Mutating a minibinder against an LprI domain protein

The target is the lysozyme inhibitor LprI N-terminal domain-containing protein from Acinetobacter gerneri.

Target sequence: MKKYILVLLSALFFSSTLYADDQQDDRFYDLFPGTVVQKDNQLYLHTCRAADALFLLKFNHAEDQEKVSKLVEKYQKFWLYVSAYADEKNGKYYMTVNKIVAEHLNETCHLTDLLDELGS

Starting binder sequence: SERERNIAEIYRRARRYLPREEAEEMRRLLEMIKSPRLLREIIRVLDEFPDDEMLDVFRRILAALRRGAQ

Folding the sequences together gives this model.
Amino acid sequence: MKKYILVLLSALFFSSTLYADDQQDDRFYDLFPGTVVQKDNQLYLHTCRAADALFLLKFNHAEDQEKVSKLVEKYQKFWLYVSAYADEKNGKYYMTVNKIVAEHLNETCHLTDLLDELGS
Amino acid sequence: SERERNIAEIYRRARRYLPREEAEEMRRLLEMIKSPRLLREIIRVLDEFPDDEMLDVFRRILAALRRGAQ
Repeated sequence: MKKYILVLLSALFFSSTLYADDQQDDRFYDLFPGTVVQKDNQLYLHTCRAADALFLLKFNHAEDQEKVSKLVEKYQKFWLYVSAYADEKNGKYYMTVNKIVAEHLNETCHLTDLLDELGS
Repeated sequence: SERERNIAEIYRRARRYLPREEAEEMRRLLEMIKSPRLLREIIRVLDEFPDDEMLDVFRRILAALRRGAQ
């Protein structure tokens, strides 16, 4: 009788661990296109979506931060697709990058930049 | 070619929103663009706007193409 009680408690803890395990649990990463702006040694994504905003970048992976920093130093113009989620705290915008999905060197994704070039 | 495919794709999308006359003008102006990069950029920009903004986006692109052709 007491043996079965201990087994049941172990199963409950195991089940709770399974439910608590997960980075796969309904986290919605979205694709954000944008250019990167460096200001005061911080990186920002200037999104190419209709809601024009700057998001302070955070990275789940340090190697992605290093890659973006090198791109900013090397290229005058580029844009990225990033898999990320966006936050707002006290009127400031933040974005946590999970993955760099694509890099587009020497290109823009901003409508205003495109219209200016087409009109020249 | 990539250029021909991109012009056809932009035209195909434009026909969903612009009156036919404006869409055909856009196609003619796009044929004057030599840069494969600019054609790719048009498509990438179009991918990022919602359906209810597309008419305005296409008309702004058309206006810019008209200015560039002057």

Nothing here is measured in a lab: structures are predicted, and each effect is judged from the computed interface.

What does Ile33Lys/Ile42Phe do, when binder Ile33 only grazes target Leu118 and Ile42 rests against target Leu114 and Leu118? The pair ranks worse. Lys33 hydrogen-bonds to the Leu118 backbone and Phe42 adds target Leu115, but polar links to target Glu107 and Thr108 disappear. The larger ring may nudge its helix out of place.

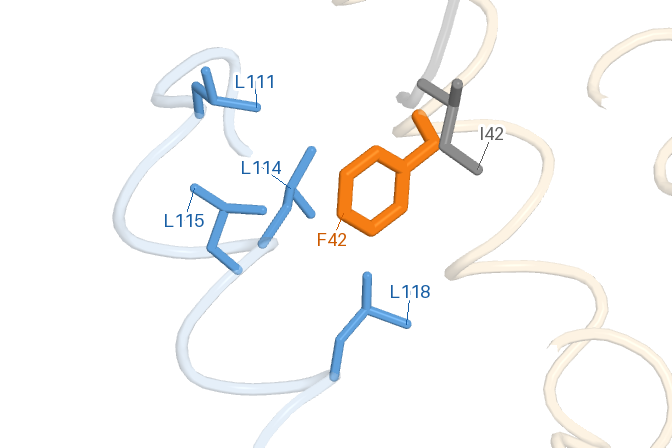
Ile42Phe, with the old side chain gray, the new one orange, and target Leu111, Leu114, Leu115 and Leu118 blue. Only one of the repeated predictions is pictured each time, with dashes for its possible hydrogen bonds; the description keeps to bonds found in a majority of the models.

How about Ile33Gln/Glu48Leu, where binder Glu48 touches target Pro33 and hydrogen-bonds to Tyr81? This is predicted to boost binding and becomes the parent sequence. Gln33 stays marginal, while Leu48 keeps Pro33 and meets target Arg49, adding a backbone hydrogen bond. Binder Phe49, Pro50 and Glu53 also engage Arg49, and this new cluster plausibly explains the gain.

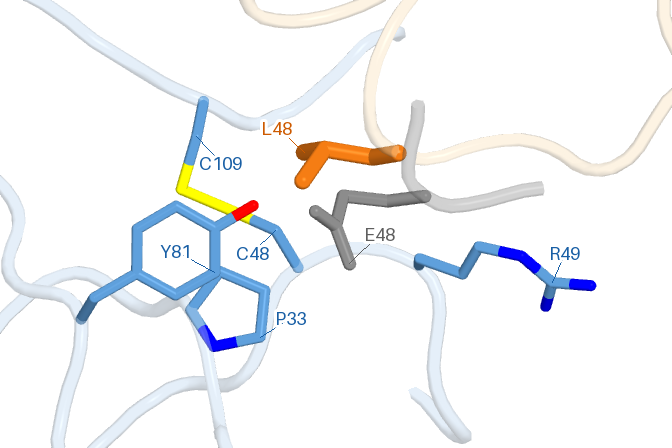
Glu48Leu beside target Pro33, Arg49 and Tyr81.

Binder Leu38, in helix 3, lies against target Glu117 and Leu118, so what follows from Leu38Phe? It ranks far worse. The ring retains only Leu118, and the binder loses a salt bridge to target Glu107 and a hydrogen bond to Thr108. Aromatic bulk here seems to disturb the neighboring contacts.

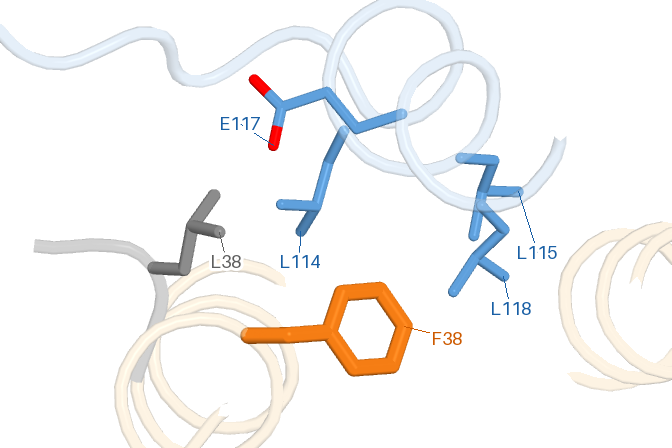
Leu38Phe near target Glu117 and Leu118.

What comes of Leu48Tyr/Arg67Asn, with binder Leu48 against target Pro33 and Arg49, and binder Arg67 against target Gly119? Predicted binding diminishes sharply. Tyr48 keeps Pro33 but trades Arg49 for target Trp79, Tyr81 and Cys109, and Asn67 hardly reaches Gly119. Binder Phe49 and Pro50 also leave Arg49, suggesting that the cluster matters.

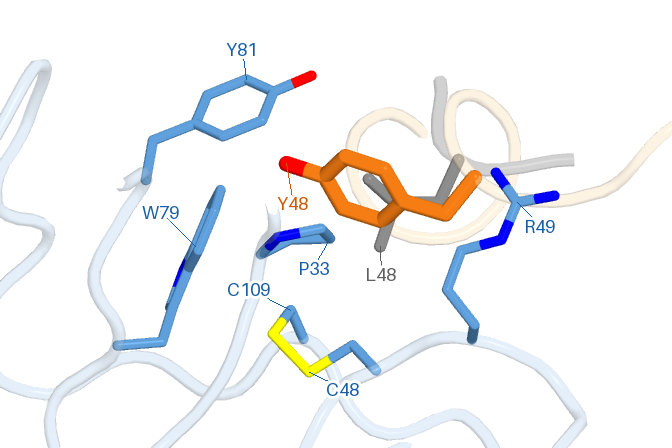
Leu48Tyr among target Pro33, Arg49, Trp79 and Tyr81.

How does Leu38Glu/Leu65Tyr fare, given that binder Leu38 contacts target Glu117 and Leu118, and binder Leu65 just brushes the latter? It ranks far worse. No reliable pose emerges, so repulsion between Glu38 and Glu117 is only a guess.

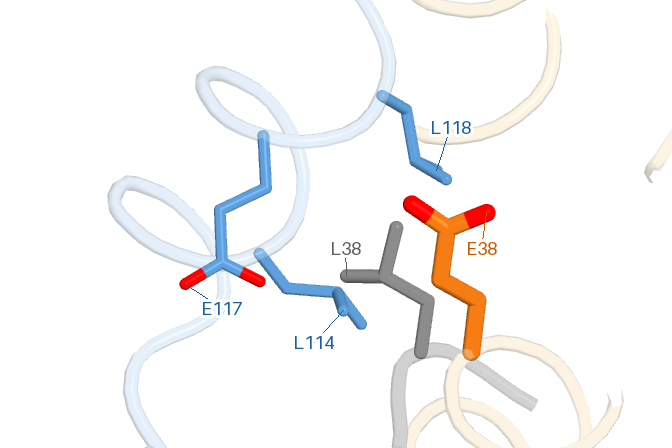
Leu38Glu with target Leu114, Glu117 and Leu118.

And Leu38Arg/Ala64Leu, which puts a positive charge by target Glu117 and enlarges the binder alanine touching target Leu115? This round is predicted to diminish binding greatly. The binder again cannot be placed with confidence, leaving no contacts to explain why.

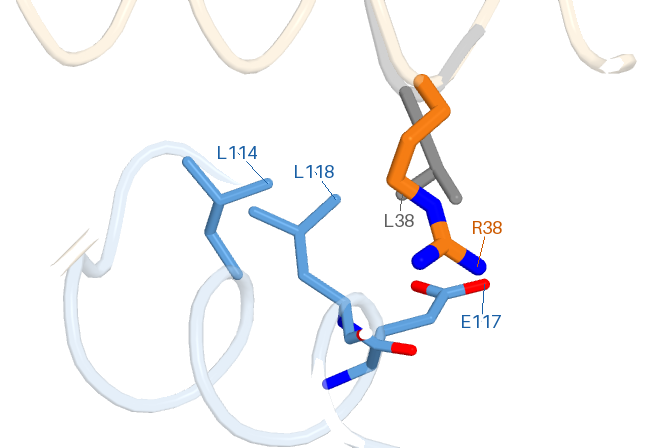
Leu38Arg, laid onto the parent's pose, by target Leu114, Glu117 and Leu118.

What happens with Leu38Lys/Phe49Tyr, which changes the same leucine and a binder loop residue touching target Arg49 and Leu111? It ranks better and becomes the parent sequence. Lys38 keeps target Leu118, Tyr49 keeps both partners, and binder Glu41 gains a salt bridge to target Lys77. That added pairing may help, although neither mutation can be credited alone.

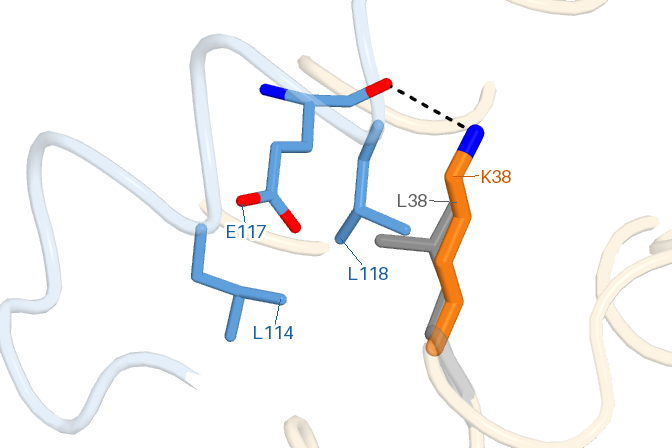
Leu38Lys next to target Leu114, Glu117 and Leu118.

Binder Glu41 pairs with target Lys77 and hydrogen-bonds to the Thr108 backbone, while binder Arg44 engages target Trp79, His104 and Glu107. Where does Glu41Tyr/Arg44Asn land? It ranks far worse than the parent sequence. Tyr41 finds the backbone of target Leu114 and Asn44 hydrogen-bonds to Glu107, but these neutral contacts apparently cannot replace the salt bridges.

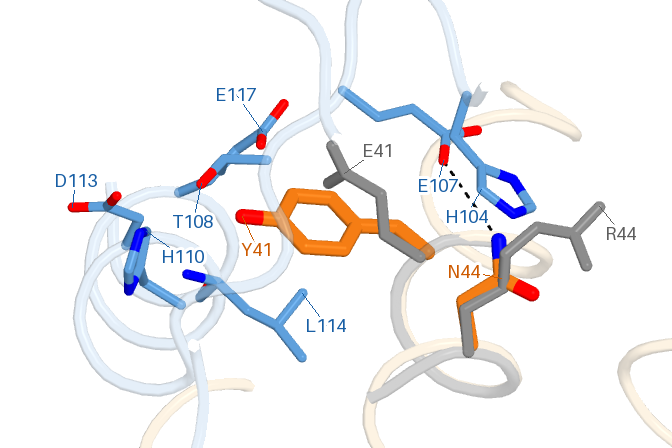
Glu41Tyr/Arg44Asn facing target His104, Glu107, Thr108 and Leu114.

What is the effect of Pro50Gly, at a binder loop residue leaning on target Arg49? The mutation is predicted to boost binding and joins the parent sequence. Gly50 scarcely meets Arg49, but binder Leu48 settles against it, and binder Lys38 takes over from Arg37 in a salt bridge with target Glu117. A more flexible loop may let helix 3 seat better.

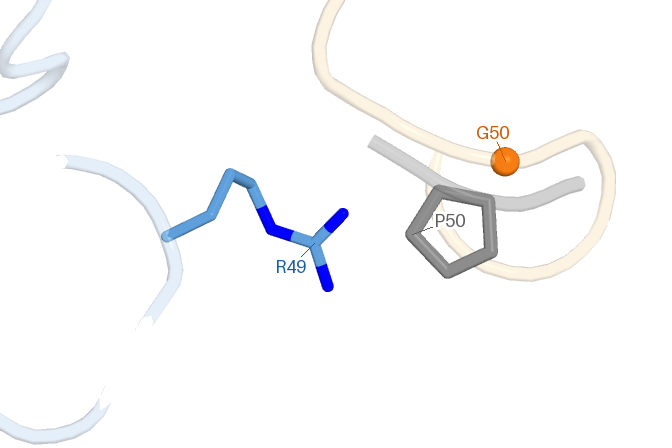
Pro50Gly beside target Arg49.

What if Glu41Leu alone replaces the binder's partner for target Lys77 and Thr108? The design ranks worse. Leu41 still touches target Glu107 and Leu114, but its side chain can form neither a salt bridge nor a hydrogen bond. The carboxylate appears worth having, even close to the like charge of target Glu117.

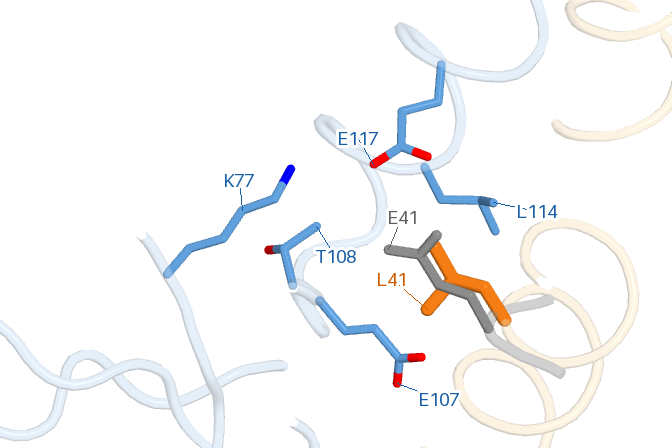
Glu41Leu among target Lys77, Glu107, Thr108 and Leu114.

How does Lys38Trp/Ala64Tyr compare, when binder Lys38 meets target Glu117 and Leu118, and binder Ala64 sits on target Leu115? A large drop in binding is predicted. Both rings touch Leu115 and Tyr64 hydrogen-bonds to the backbone of target Gly119, but the binder moves and its Glu41 loses its polar links. The added bulk probably forces the move.

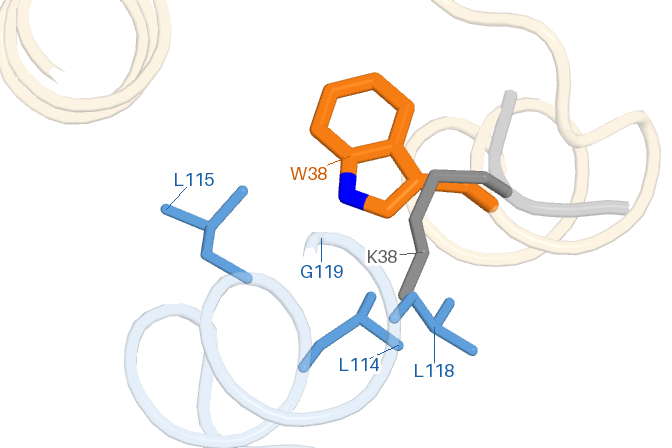
Lys38Trp near target Leu115 and Leu118, with the old binder laid onto the new pose.

In helix 4, binder Ala64 and Leu65 cover target Leu115 and Leu118 respectively, so what does Ala64Leu/Leu65Gln bring? It ranks far worse. Leu64 additionally reaches target Leu111, but Gln65 has no lasting contact, and binder Glu41 lets go of target Lys77 and Thr108. Crowding at 64, lost hydrophobic cover at 65, or both could be responsible.

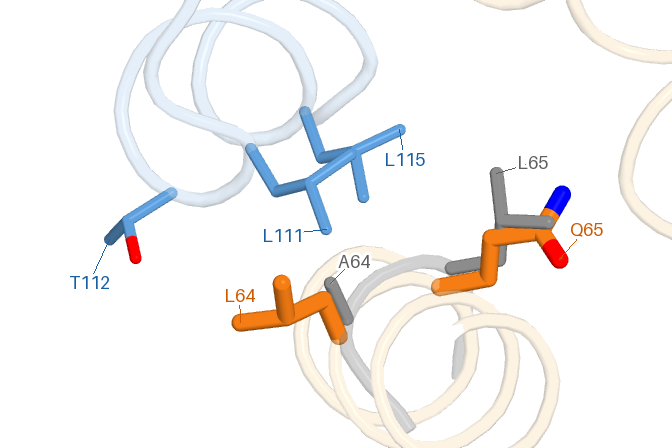
Ala64Leu/Leu65Gln by target Leu111, Thr112 and Leu115, with the old binder laid onto the new pose.

What about Arg44Lys/Ala64Trp, which keeps the binder's charge facing target Trp79, His104 and Glu107 while enlarging its residue on target Leu115? Modelled binding diminishes steeply. Trp64 spreads over target Leu115, Leu118, Gly119 and Ser120, the binder repositions, and Lys44 has no stable partner. Gains at one end of the interface seem to cost contacts at the other.

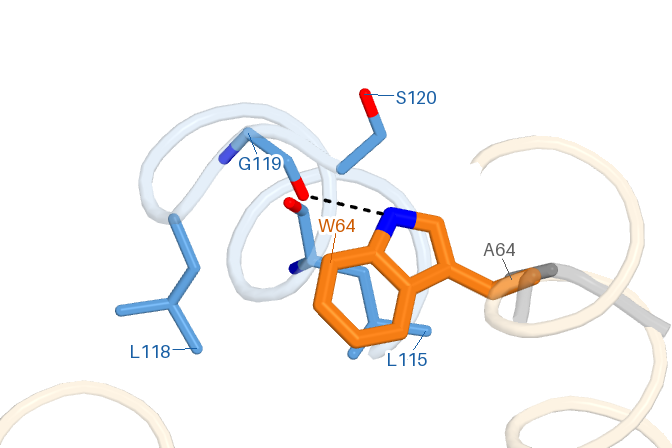
Ala64Trp with target Leu115, Leu118, Gly119 and Ser120, the old binder laid onto the new pose.

Binder Val45 nestles among target Cys109, Leu111 and Leu114, a turn from binder Glu41 and its polar links. How does Glu41Pro/Val45Leu do? It ranks worse. Pro41 touches only target Glu107, and Leu45 loses Cys109. Besides removing the carboxylate, proline may strain the helix, so the effect of Leu45 itself is unclear.

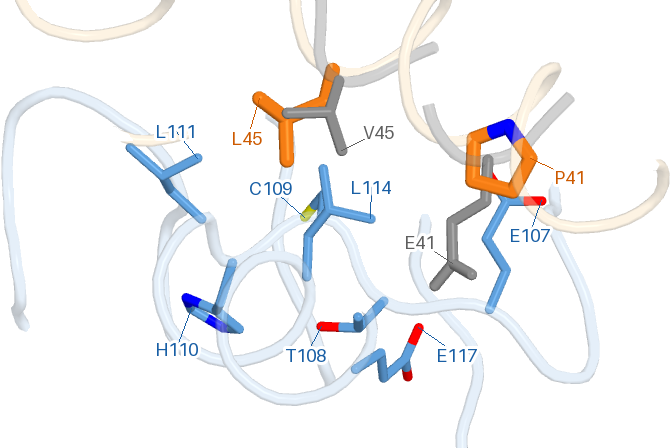
Glu41Pro/Val45Leu opposite target Glu107, Cys109, Leu111 and Leu114.

What results from Arg44Glu/Glu53Asp, at the binder residues that form salt bridges with target Glu107 and Arg49? This round is predicted to diminish binding. Glu44 retains target Trp79 and His104 but likely repels Glu107. Asp53 loses its hold on the target, perhaps because it is too short.

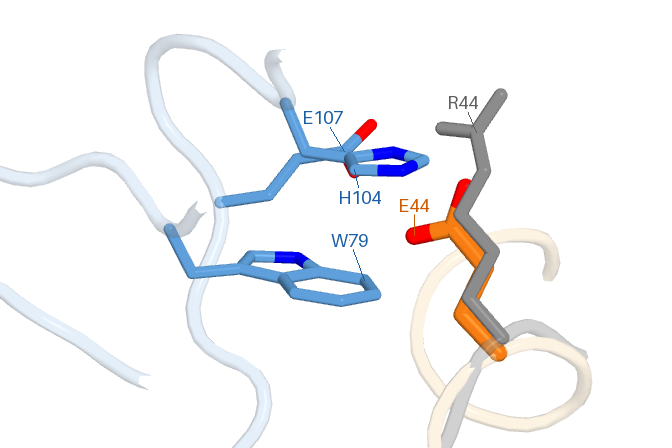
Arg44Glu beside target Trp79, His104 and Glu107.

Where does Glu41Ser/Arg60Leu rank, with binder Glu41 tied to target Lys77 and Thr108, and binder Arg60 lying on target Leu115? Worse than the parent sequence. Leu60 preserves the Leu115 contact, whereas Ser41 only skims the target, which points again to the missing carboxylate as a likely cause.

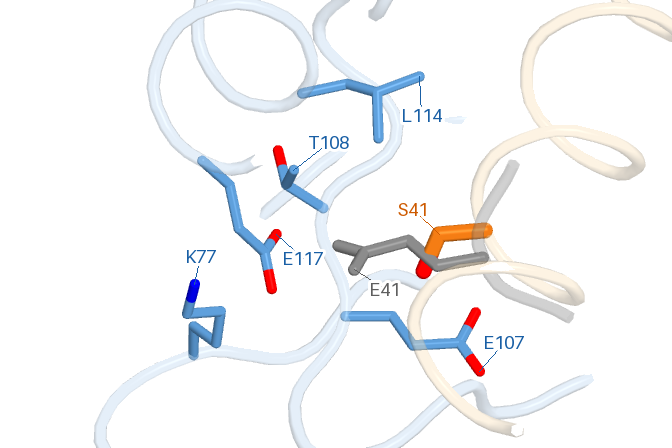
Glu41Ser near target Lys77, Glu107, Thr108 and Leu114.

Binder Leu48 now contacts target Pro33, Arg49 and Cys109, and binder Gly68 grazes the target's last residues. What does Leu48Glu/Gly68Ala do? It ranks far worse. Ala68 remains peripheral, while Glu48 keeps the backbone hydrogen bond to Arg49 but exchanges the leucine's packing for a contact with target Cys48. Like the earlier gain with leucine, this suggests a nonpolar preference here.

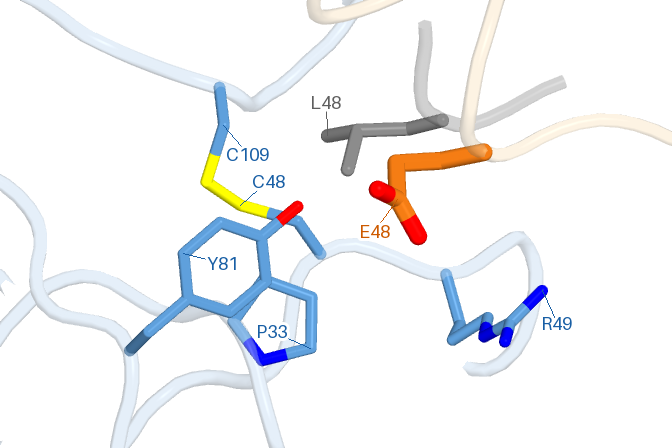
Leu48Glu among target Pro33, Cys48, Arg49 and Cys109.

And what of Ala64Glu/Arg67Tyr, at the binder positions touching target Leu115 and Gly119? It is predicted to diminish binding strongly. Glu64 extends to target Leu118 as binder Leu65 loses that contact, and Tyr67 finds no steady partner. A larger, charged residue probably suits these leucines poorly, though the loss of Arg67 may contribute.

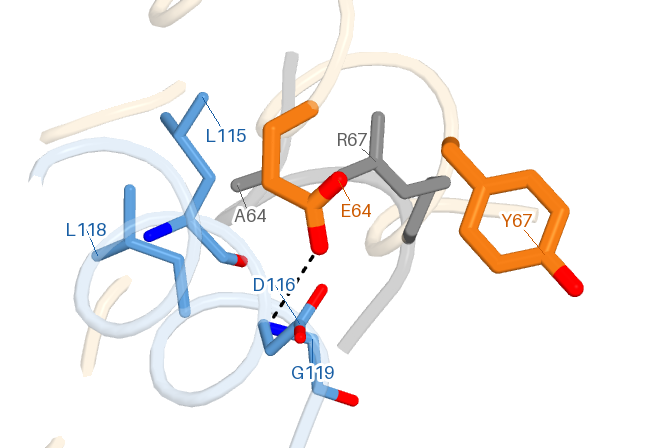
Ala64Glu/Arg67Tyr alongside target Leu115, Asp116, Leu118 and Gly119.

The best design carries Ile33Gln/Leu38Lys/Glu48Leu/Phe49Tyr/Pro50Gly. It ranks far better than the start, and its interface is predicted with confidence.

Final binder sequence: SERERNIAEIYRRARRYLPREEAEEMRRLLEMQKSPRKLREIIRVLDLYGDDEMLDVFRRILAALRRGAQ

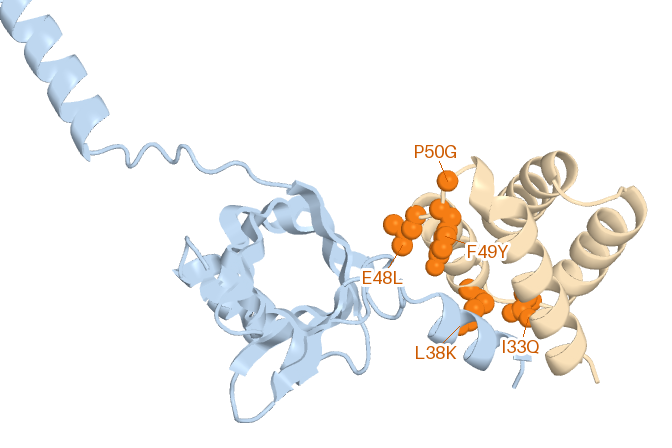
The final complex, with the target pale blue, the binder pale orange and the mutated side chains as orange spheres.

The predictions favor a binder that covers the target's helical stripe of Leu111, Leu114, Leu115 and Leu118 with modestly sized nonpolar side chains, here Ile42, Val45, Val57, Ala64 and Leu65. Beside that stripe they favor matched charges: binder Glu41 for target Lys77 and the Thr108 backbone, binder Arg44 for target Glu107 and His104, and binder Lys38 for target Glu117. Around target Arg49, the favored binder arrangement is leucine at 48, an aromatic ring at 49, glycine at 50 and glutamate at 53.

The changes to avoid in the binder are aromatic bulk at 38 and loss of the carboxylate at 41. Enlarging Ile42 or Ala64, replacing Arg44 or Leu65, and putting tyrosine or glutamate at 48 also look unfavorable, although that evidence comes only from paired mutations.